Designing a minibinder against a DUF6875 domain-containing protein

The target is a DUF6875 domain-containing protein from the Rhizobium/Agrobacterium group.

Target sequence: MRSRASHTTTISEGGEDQARQFLSESSRYCPFILRAQQAGTVRSFTANIDLDRSDFHDVSLAFVQLTERYLEERAATHSGWRMLLCYNVLFTQGRLSELGISALAELHWALKHKYTCQGVMFGKFWPDEDSYSSKHHRKMPNAPLPMISIRSAQSGNDSRFFTKSEQLLREYRDWCSSKGESFIRRRP

Starting binder sequence: SKREEKRRLRREIARLREEYVRMAAAIDDGDGDDGDDESKKKLKKLEKTILKLIRQLLKLIMS

Predicted starting complex, target first:
Amino acid sequence: MRSRASHTTTISEGGEDQARQFLSESSRYCPFILRAQQAGTVRSFTANIDLDRSDFHDVSLAFVQLTERYLEERAATHSGWRMLLCYNVLFTQGRLSELGISALAELHWALKHKYTCQGVMFGKFWPDEDSYSSKHHRKMPNAPLPMISIRSAQSGNDSRFFTKSEQLLREYRDWCSSKGESFIRRRP
Amino acid sequence: SKREEKRRLRREIARLREEYVRMAAAIDDGDGDDGDDESKKKLKKLEKTILKLIRQLLKLIMS
């Protein structure tokens, strides 16, 4: 009973309209997003959680559950498209305080530590983010709402996202070395 | 036990967040500029404490 209520009230399918402009703009600079949109492998969700007031118990369990769903769908997706599967979770509360932004980063960090060994890459975004791309020499688009993305880590350039932790970089590299065999949750 | 430690962290985070909201409101509501760097420094220290506890709680939840 309580797990079902937590499941249905915390993260729900939806938010596609709210994410549309951000994803369209981002696809001009992110080949992953462009390919995922073309393949139809982007899924959108909303989270009815106040990050400025949450103690993170319920939100953490919801994100673990959603990431387990992501891993199941990835394993079931045709091998040609599974690396393009992406979940985007939009927090409906909207604007965050400085504390809320830092709390979002803590959630992101915890998810990253739990799931990097399974080749999952988490992104974090918020509306007033000052993000600059040295590659494109311009400011990147801002998300319309606070957001966590869930995708698969890609060989090559994604290593830069794990360099701050020797453990995470090792896990990323190990996964890259074995990724053809790790898409099915058969391993302990 | 982990369950007891999770409960303890959840209570403490909630308590400190209430204090944070109260202190932040007092700074914003202060007549004229509030002003002083000490109140803002105290709020920042409280923020750091809250984030440390959140990190500890998340480690327990996700372990």
């Amino acid at each position: 009973m309580r797990s079902r209520a937590s499941h249905t009230t915390t993260i729900s399918e939806g938010g596609e309209d709210q994410a549309r402009q951000f994803l369209s703009e981002s696809s001009r600079y992110c080949p992953f997003i462009l390919r995922a949109q073309q393949a139809g492998t982007v899924r959108s969700f909303t989270a009815n959680i106040d990050l400025d007031r949450s103690d993170f118990h319920d939100v953490s369990l919801a994100f673990v559950q959603l990431t387990e769903r992501y891993l199941e769908e990835r394993a079931a997706t045709h091998s040609g498209w599974r690396m393009l599967l992406c979940y985007n979770v939009l927090f409906t509360q909207g604007r965050l305080s400085e504390l809320g932004i830092s709390a979002l980063a803590e959630l992101h960090w915890a998810l990253k530590h739990k799931y990097t060994c399974q080749g999952v890459m988490f992104g974090k975004f918020w509306p007033d983010e000052d993000s600059y791309s040295s590659k494109h020499h311009r400011k990147m688009p801002n998300a319309p709402l606070p957001m966590i993305s869930i995708r698969s880590a890609q060989s090559g350039n994604d290593s830069r996202f794990f360099t701050k932790s020797e453990q995470l970089l090792r896990e990323y590299r190990d996964w890259c070395s074995s990724k053809g065999e790790s898409f099915i949750r058969r391993r302990p | 036990s982990k369950r007891e430690e999770k409960r303890r962290l959840r209570r403490e985070i909630a308590r400190l967040r209430e204090e944070y909201v109260r202190m932040a409101a007092a700074i914003d509501d202060g007549d004229g500029d509030d002003g002083d760097d000490e109140s803002k420094k105290k709020l920042k220290k409280l923020e750091k404490t809250i984030l440390k506890l959140i990190r500890q709680l998340l480690k327990l939840i996700m372990s």

All structures here are computed models, so every effect on binding is a prediction rather than a measurement.

1. The first mutant carries D28E, in helix 1 of the binder, where the aspartate makes no lasting contact with the target. It ranks about level with the starting design, which remains the incumbent. The glutamate also finds no steady partner. The substitution keeps the negative charge and adds one methylene group, a small change that probably matters little away from the interface.

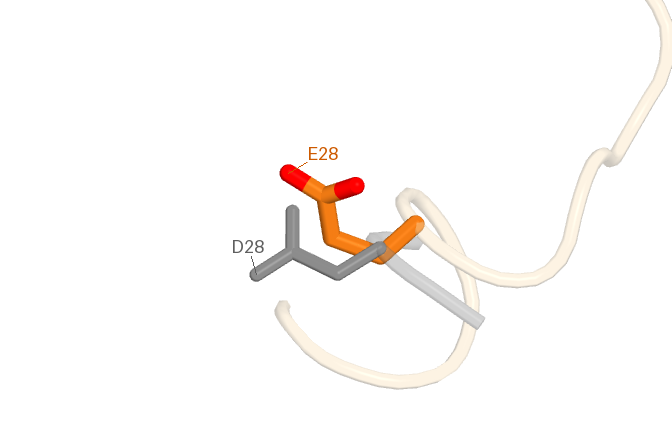
D28E has no target residue near enough to draw; in these close-ups the old side chain is gray, the new one orange and any target residues blue. The close-ups each come from a single predicted structure, whose polar contacts are dashed; the text counts only contacts that most of the models share.

2. L58Q replaces a leucine in binder helix 2 that rests against the target's helical residues E106 and A110. The mutant ranks far lower and is set aside. No binding pose is predicted with confidence, so the glutamine's contacts cannot be described. A likely explanation is that this site needs a nonpolar side chain: an amide gives up hydrogen bonds to water when it is buried, and the methyl group of an alanine cannot replace them.

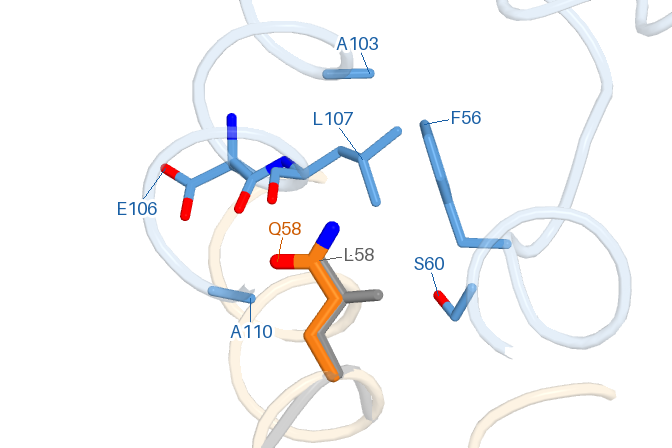
L58Q is overlaid on the incumbent's pose, with target residues F56, S60, A103, E106, L107 and A110.

3. I54V shortens a helix 2 side chain that packs against the target's F56. The ranking is essentially unchanged, and the incumbent stays. Valine still reaches F56. Both residues are hydrophobic and branched at the beta carbon, so the contact with the aromatic ring apparently tolerates the loss of one carbon.

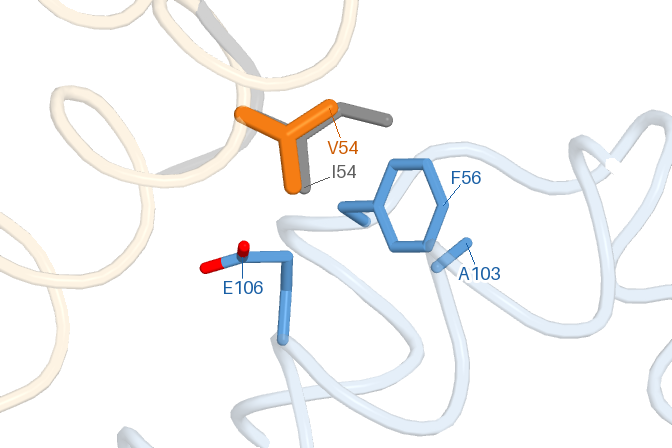
I54V is shown with target residues F56, A103 and E106.

4. L58D puts an aspartate in place of the binder leucine that lies against target E106 and A110. This mutant falls far below the incumbent and is dropped. Like L58Q, it yields no reliable pose. Aspartate might be repelled by E106, but neutral glutamine also ranks far lower, so the simpler inference from the pair is that the position depends on hydrophobic packing.

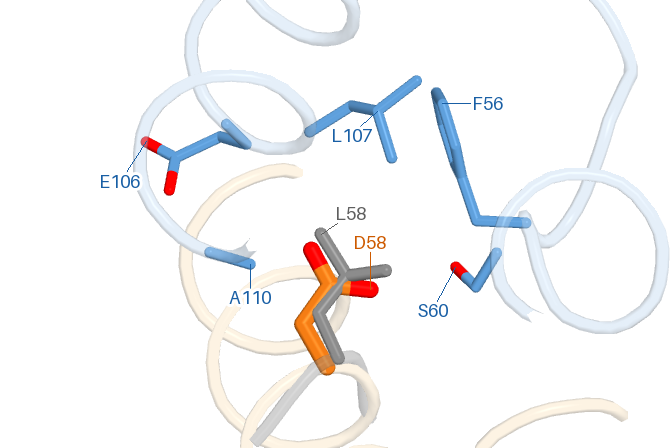
L58D is superimposed on the incumbent's pose, beside target residues F56, S60, E106, L107 and A110.

5. M62D alters the end of binder helix 2. The methionine touches target S60, V64, A110, L111 and K114, and also makes a backbone hydrogen bond to K114. The mutant ranks much lower, and methionine is retained. The model cannot place this binder confidently on the target. Methionine's long, flexible side chain suits a largely nonpolar patch, whereas a short carboxylate would probably leave space unfilled and be costly to bury, even with a lysine nearby.

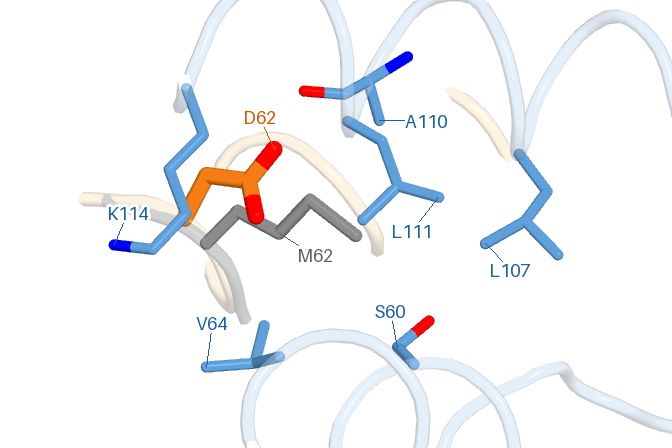
M62D is laid onto the incumbent's pose, among target residues S60, V64, L107, A110, L111 and K114.

6. L57Q changes a helix 2 leucine that only grazes the target's D55. The mutant ranks neither higher nor lower to any clear degree and is not carried forward. The glutamine forms a hydrogen bond to D55 and packs against target F56 and H57, while binder R10 gains a salt bridge to target D58. Added contacts need not improve a design. Polar interactions at an exposed edge may do little more than replace those with water.

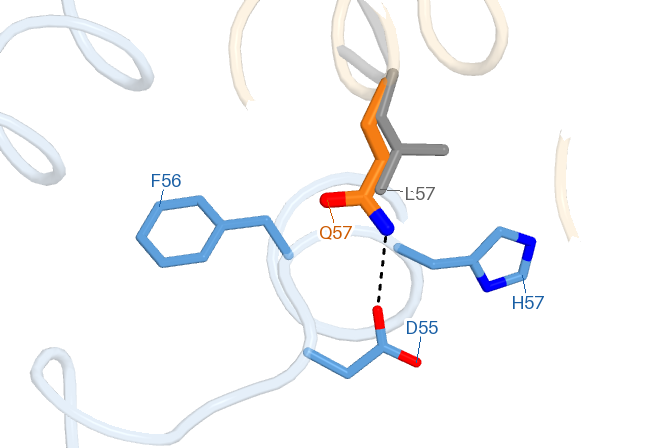
L57Q appears with target residues D55, F56 and H57.

7. R17S removes a helix 1 arginine that hydrogen-bonds to the backbone of target loop residues L51, D52 and S54 and lies against target R53. The mutant holds about the same rank, so the incumbent is unchanged. Serine loses those interactions and merely brushes D52. This suggests that the arginine brings little net benefit, perhaps because its hydrogen bonds are offset by the cost of fixing a long, positive side chain beside another arginine.

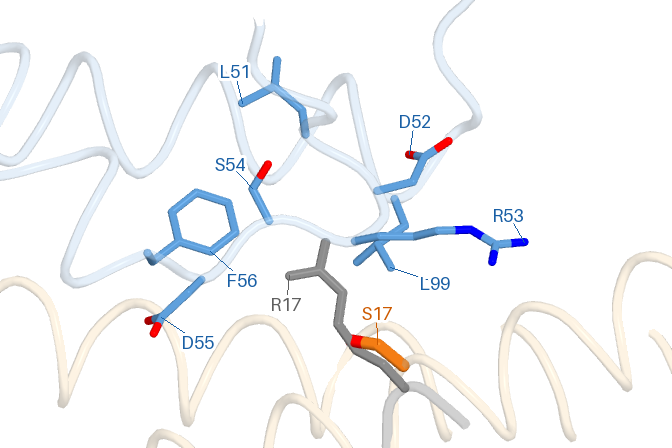
R17S is shown with target residues L51, D52, R53, S54, D55, F56 and L99.

8. I13K introduces a positive charge into helix 1, at an isoleucine that makes only glancing contact with target D55. It ranks lower than the incumbent and is discarded. The lysine hydrogen-bonds to the backbone of target S54 and packs on target F56. However, binder R17 loses its hydrogen bonds to the backbone of target L51 and S54, and binder M62 loses contact with target V64. Exchanging a compact hydrophobic residue for a long, charged one may disturb how the binder sits.

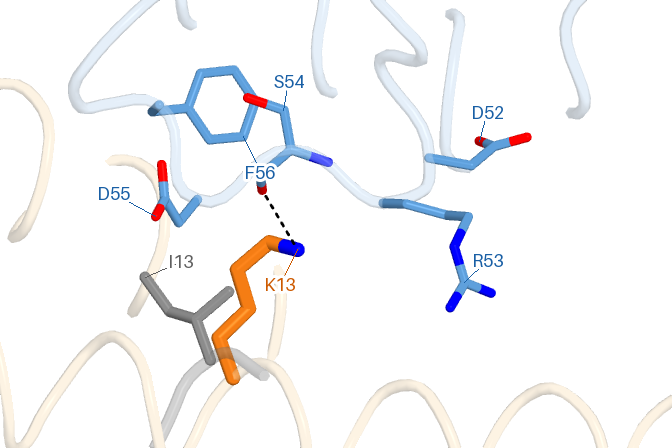
I13K is shown beside target residues D52, R53, S54, D55 and F56.

9. R55F replaces a helix 2 arginine that packs against target E106 and W109 and forms a salt bridge with E106. The mutant ranks far lower, and the arginine stays. Phenylalanine still touches W109, and binder L51 picks up a contact with E106, but the salt bridge is gone. Arginine can both lie against a tryptophan ring and pair with a carboxylate. An aromatic ring can do only the first, which points to the charge pair as an important part of this site.

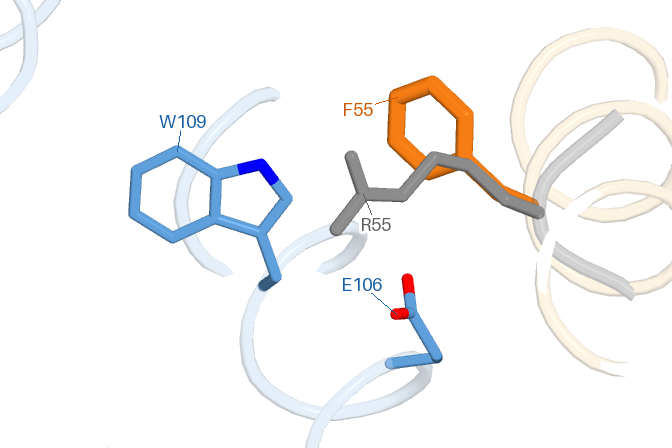
R55F is shown with target residues E106 and W109.

10. E47L acts on a helix 2 glutamate that touches target L99 and sits close to the like charge of target E98. The mutant ranks higher and becomes the new incumbent. Leucine packs against both E98 and L99. Elsewhere, binder R17 trades its hydrogen bond to the backbone of target L51 for one to that of target R53, and it now touches L99. Binder R10 stops packing on target D55, and binder I50 loses contact with L99. The gain probably comes from relieving charge repulsion and giving L99 a nonpolar neighbor, though this one substitution cannot separate the two effects.

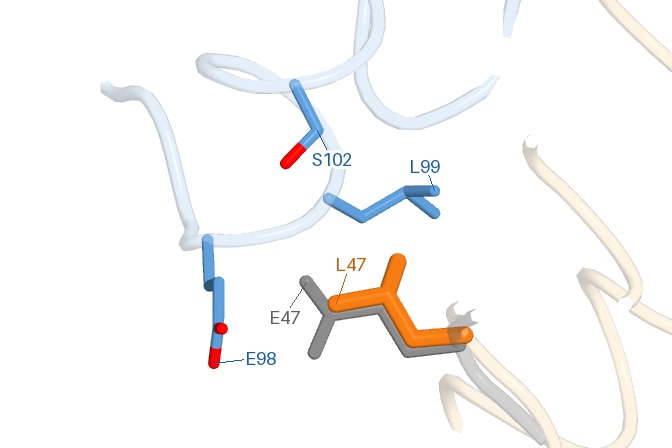
E47L is shown with target residues E98, L99 and S102.

11. D29A, made on the incumbent that now carries E47L, removes a helix 1 charge that has no steady contact with the target. The ranking hardly moves, and the substitution is not kept. Alanine likewise makes no lasting contact. Binder K59 no longer packs against target W109 in this model, at no evident cost. Position 29 appears to have little bearing on predicted binding.

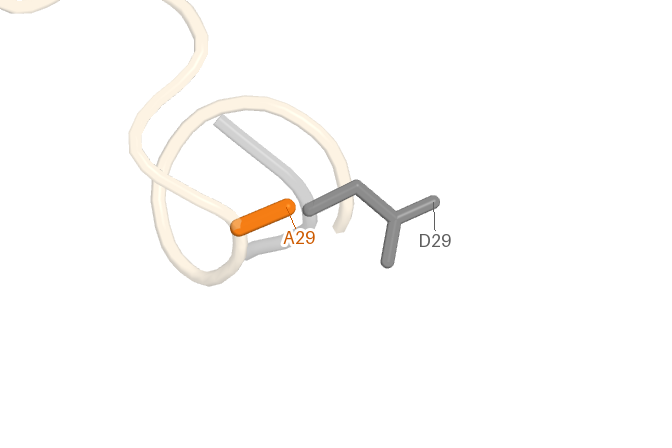
D29A is shown with no target residue close enough to draw.

12. G30N adds a side chain in the binder's loop, where the glycine has no consistent partner on the target. Mutant and incumbent rank about equally, and the incumbent stands. The asparagine does not engage the target either. Asparagine can adopt some of the backbone conformations that glycine favors, which may be why the loop accepts it.

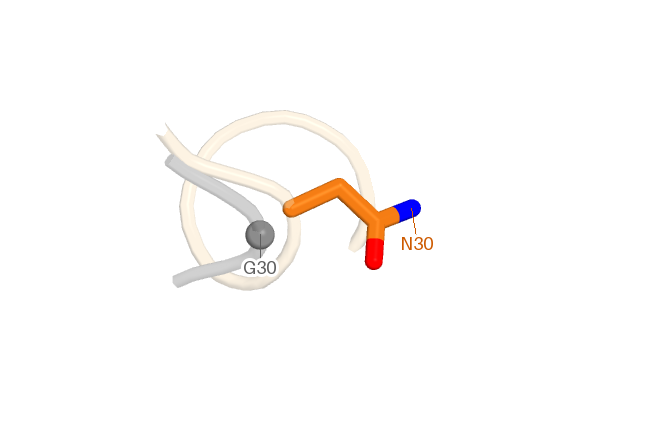
G30N is drawn without target residues, as none lies close enough.

13. Y20F removes the hydroxyl group from a helix 1 tyrosine that packs against target L99. The mutant ranks lower, so tyrosine is retained. Phenylalanine packs against the same leucine, and the contacts do not explain the drop. The hydroxyl may help through interactions with water or within the binder, but that is conjecture.

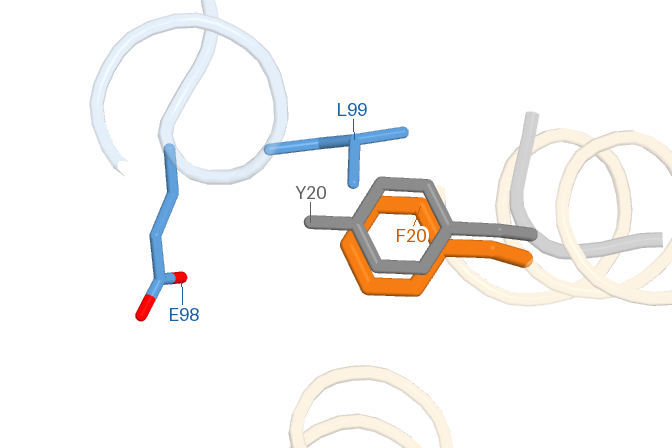
Y20F is shown with target residues E98 and L99.

14. I13A trims the helix 1 isoleucine, which in the current incumbent lightly touches target F56. This mutant ranks below the incumbent and is not adopted. Alanine makes no steady contact with the target, although binder R10 regains its packing against target D55. Since both lysine and alanine lower the ranking, isoleucine seems to matter more than its faint contact suggests. Its hydrophobic bulk may support the packing of the binder's helices next to F56.

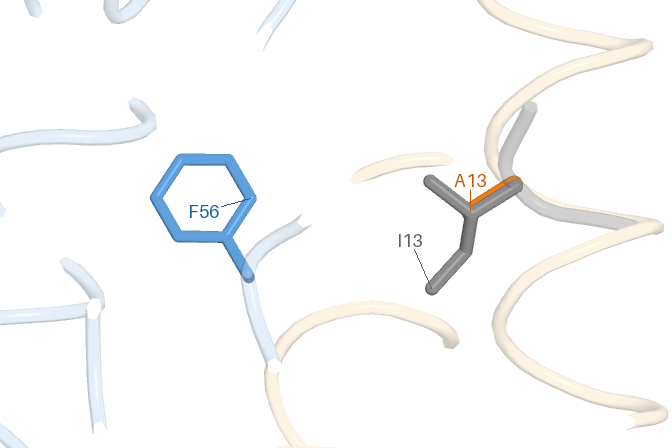
I13A is shown beside target residue F56.

15. R17Q replaces the helix 1 arginine, which in the incumbent hydrogen-bonds to the backbone of target R53 and S54 and packs against target R53 and L99. The mutant ranks higher and takes over as the incumbent. Glutamine keeps the hydrogen bond to the S54 backbone and packs on target D52 and R53. Binder V21 now touches R53 as well, and binder K44 gains a salt bridge with target E98. A neutral amide plausibly holds the loop without placing a positive charge beside R53. Serine also removes that charge but scarcely reaches the loop, which could explain why R17S gives no gain, although it is tested without E47L.

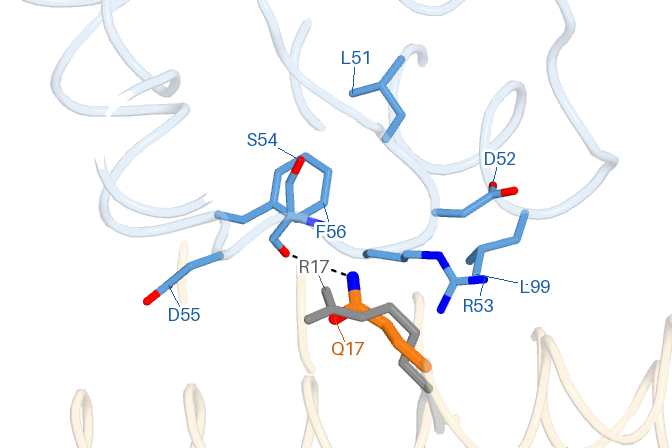
R17Q is shown with target residues L51, D52, R53, S54, D55, F56 and L99.

The best design overall carries R17Q/E47L. It ranks far higher than the starting design, and its interface is predicted with confidence.

Final binder sequence: SKREEKRRLRREIARLQEEYVRMAAAIDDGDGDDGDDESKKKLKKLLKTILKLIRQLLKLIMS

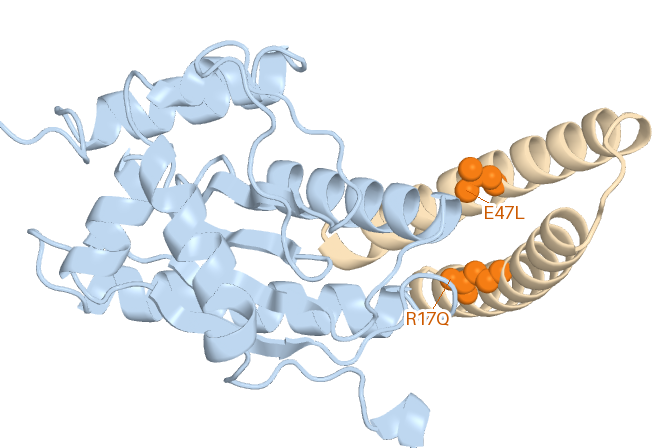
The whole final complex is shown with the target in pale blue, the binder in pale orange and the side chains that differ from the start as orange spheres.

Against this target, the predictions favor a binder whose second helix presents hydrophobic side chains along the target's helical surface. Binder L58, against target E106 and A110, and binder M62, against the patch that includes target V64 and L111, appear central to the interface. Between them in the sequence, binder I61 packs on target H57 and L61, though it is not varied here. Target F56 accepts either isoleucine or valine at binder position 54. Near target E98 and L99, the models prefer leucine at binder position 47 and tyrosine at position 20.

Around this nonpolar center, the predictions favor well-matched polar groups: arginine at binder position 55 to serve both target E106 and W109, and glutamine at position 17 to meet the backbone of the target loop at S54. Binder R10 pairs with target D55 and D58, and binder K44 with target E98, but neither is tested directly. Binder position 13 does best with its isoleucine, while positions 28 to 30 and 57 are indifferent to the substitutions tried. The features to avoid, by these predictions, are polar or acidic residues at binder position 58, an acid at 62, loss of the salt bridge at 55, and like charges beside target E98 and probably R53.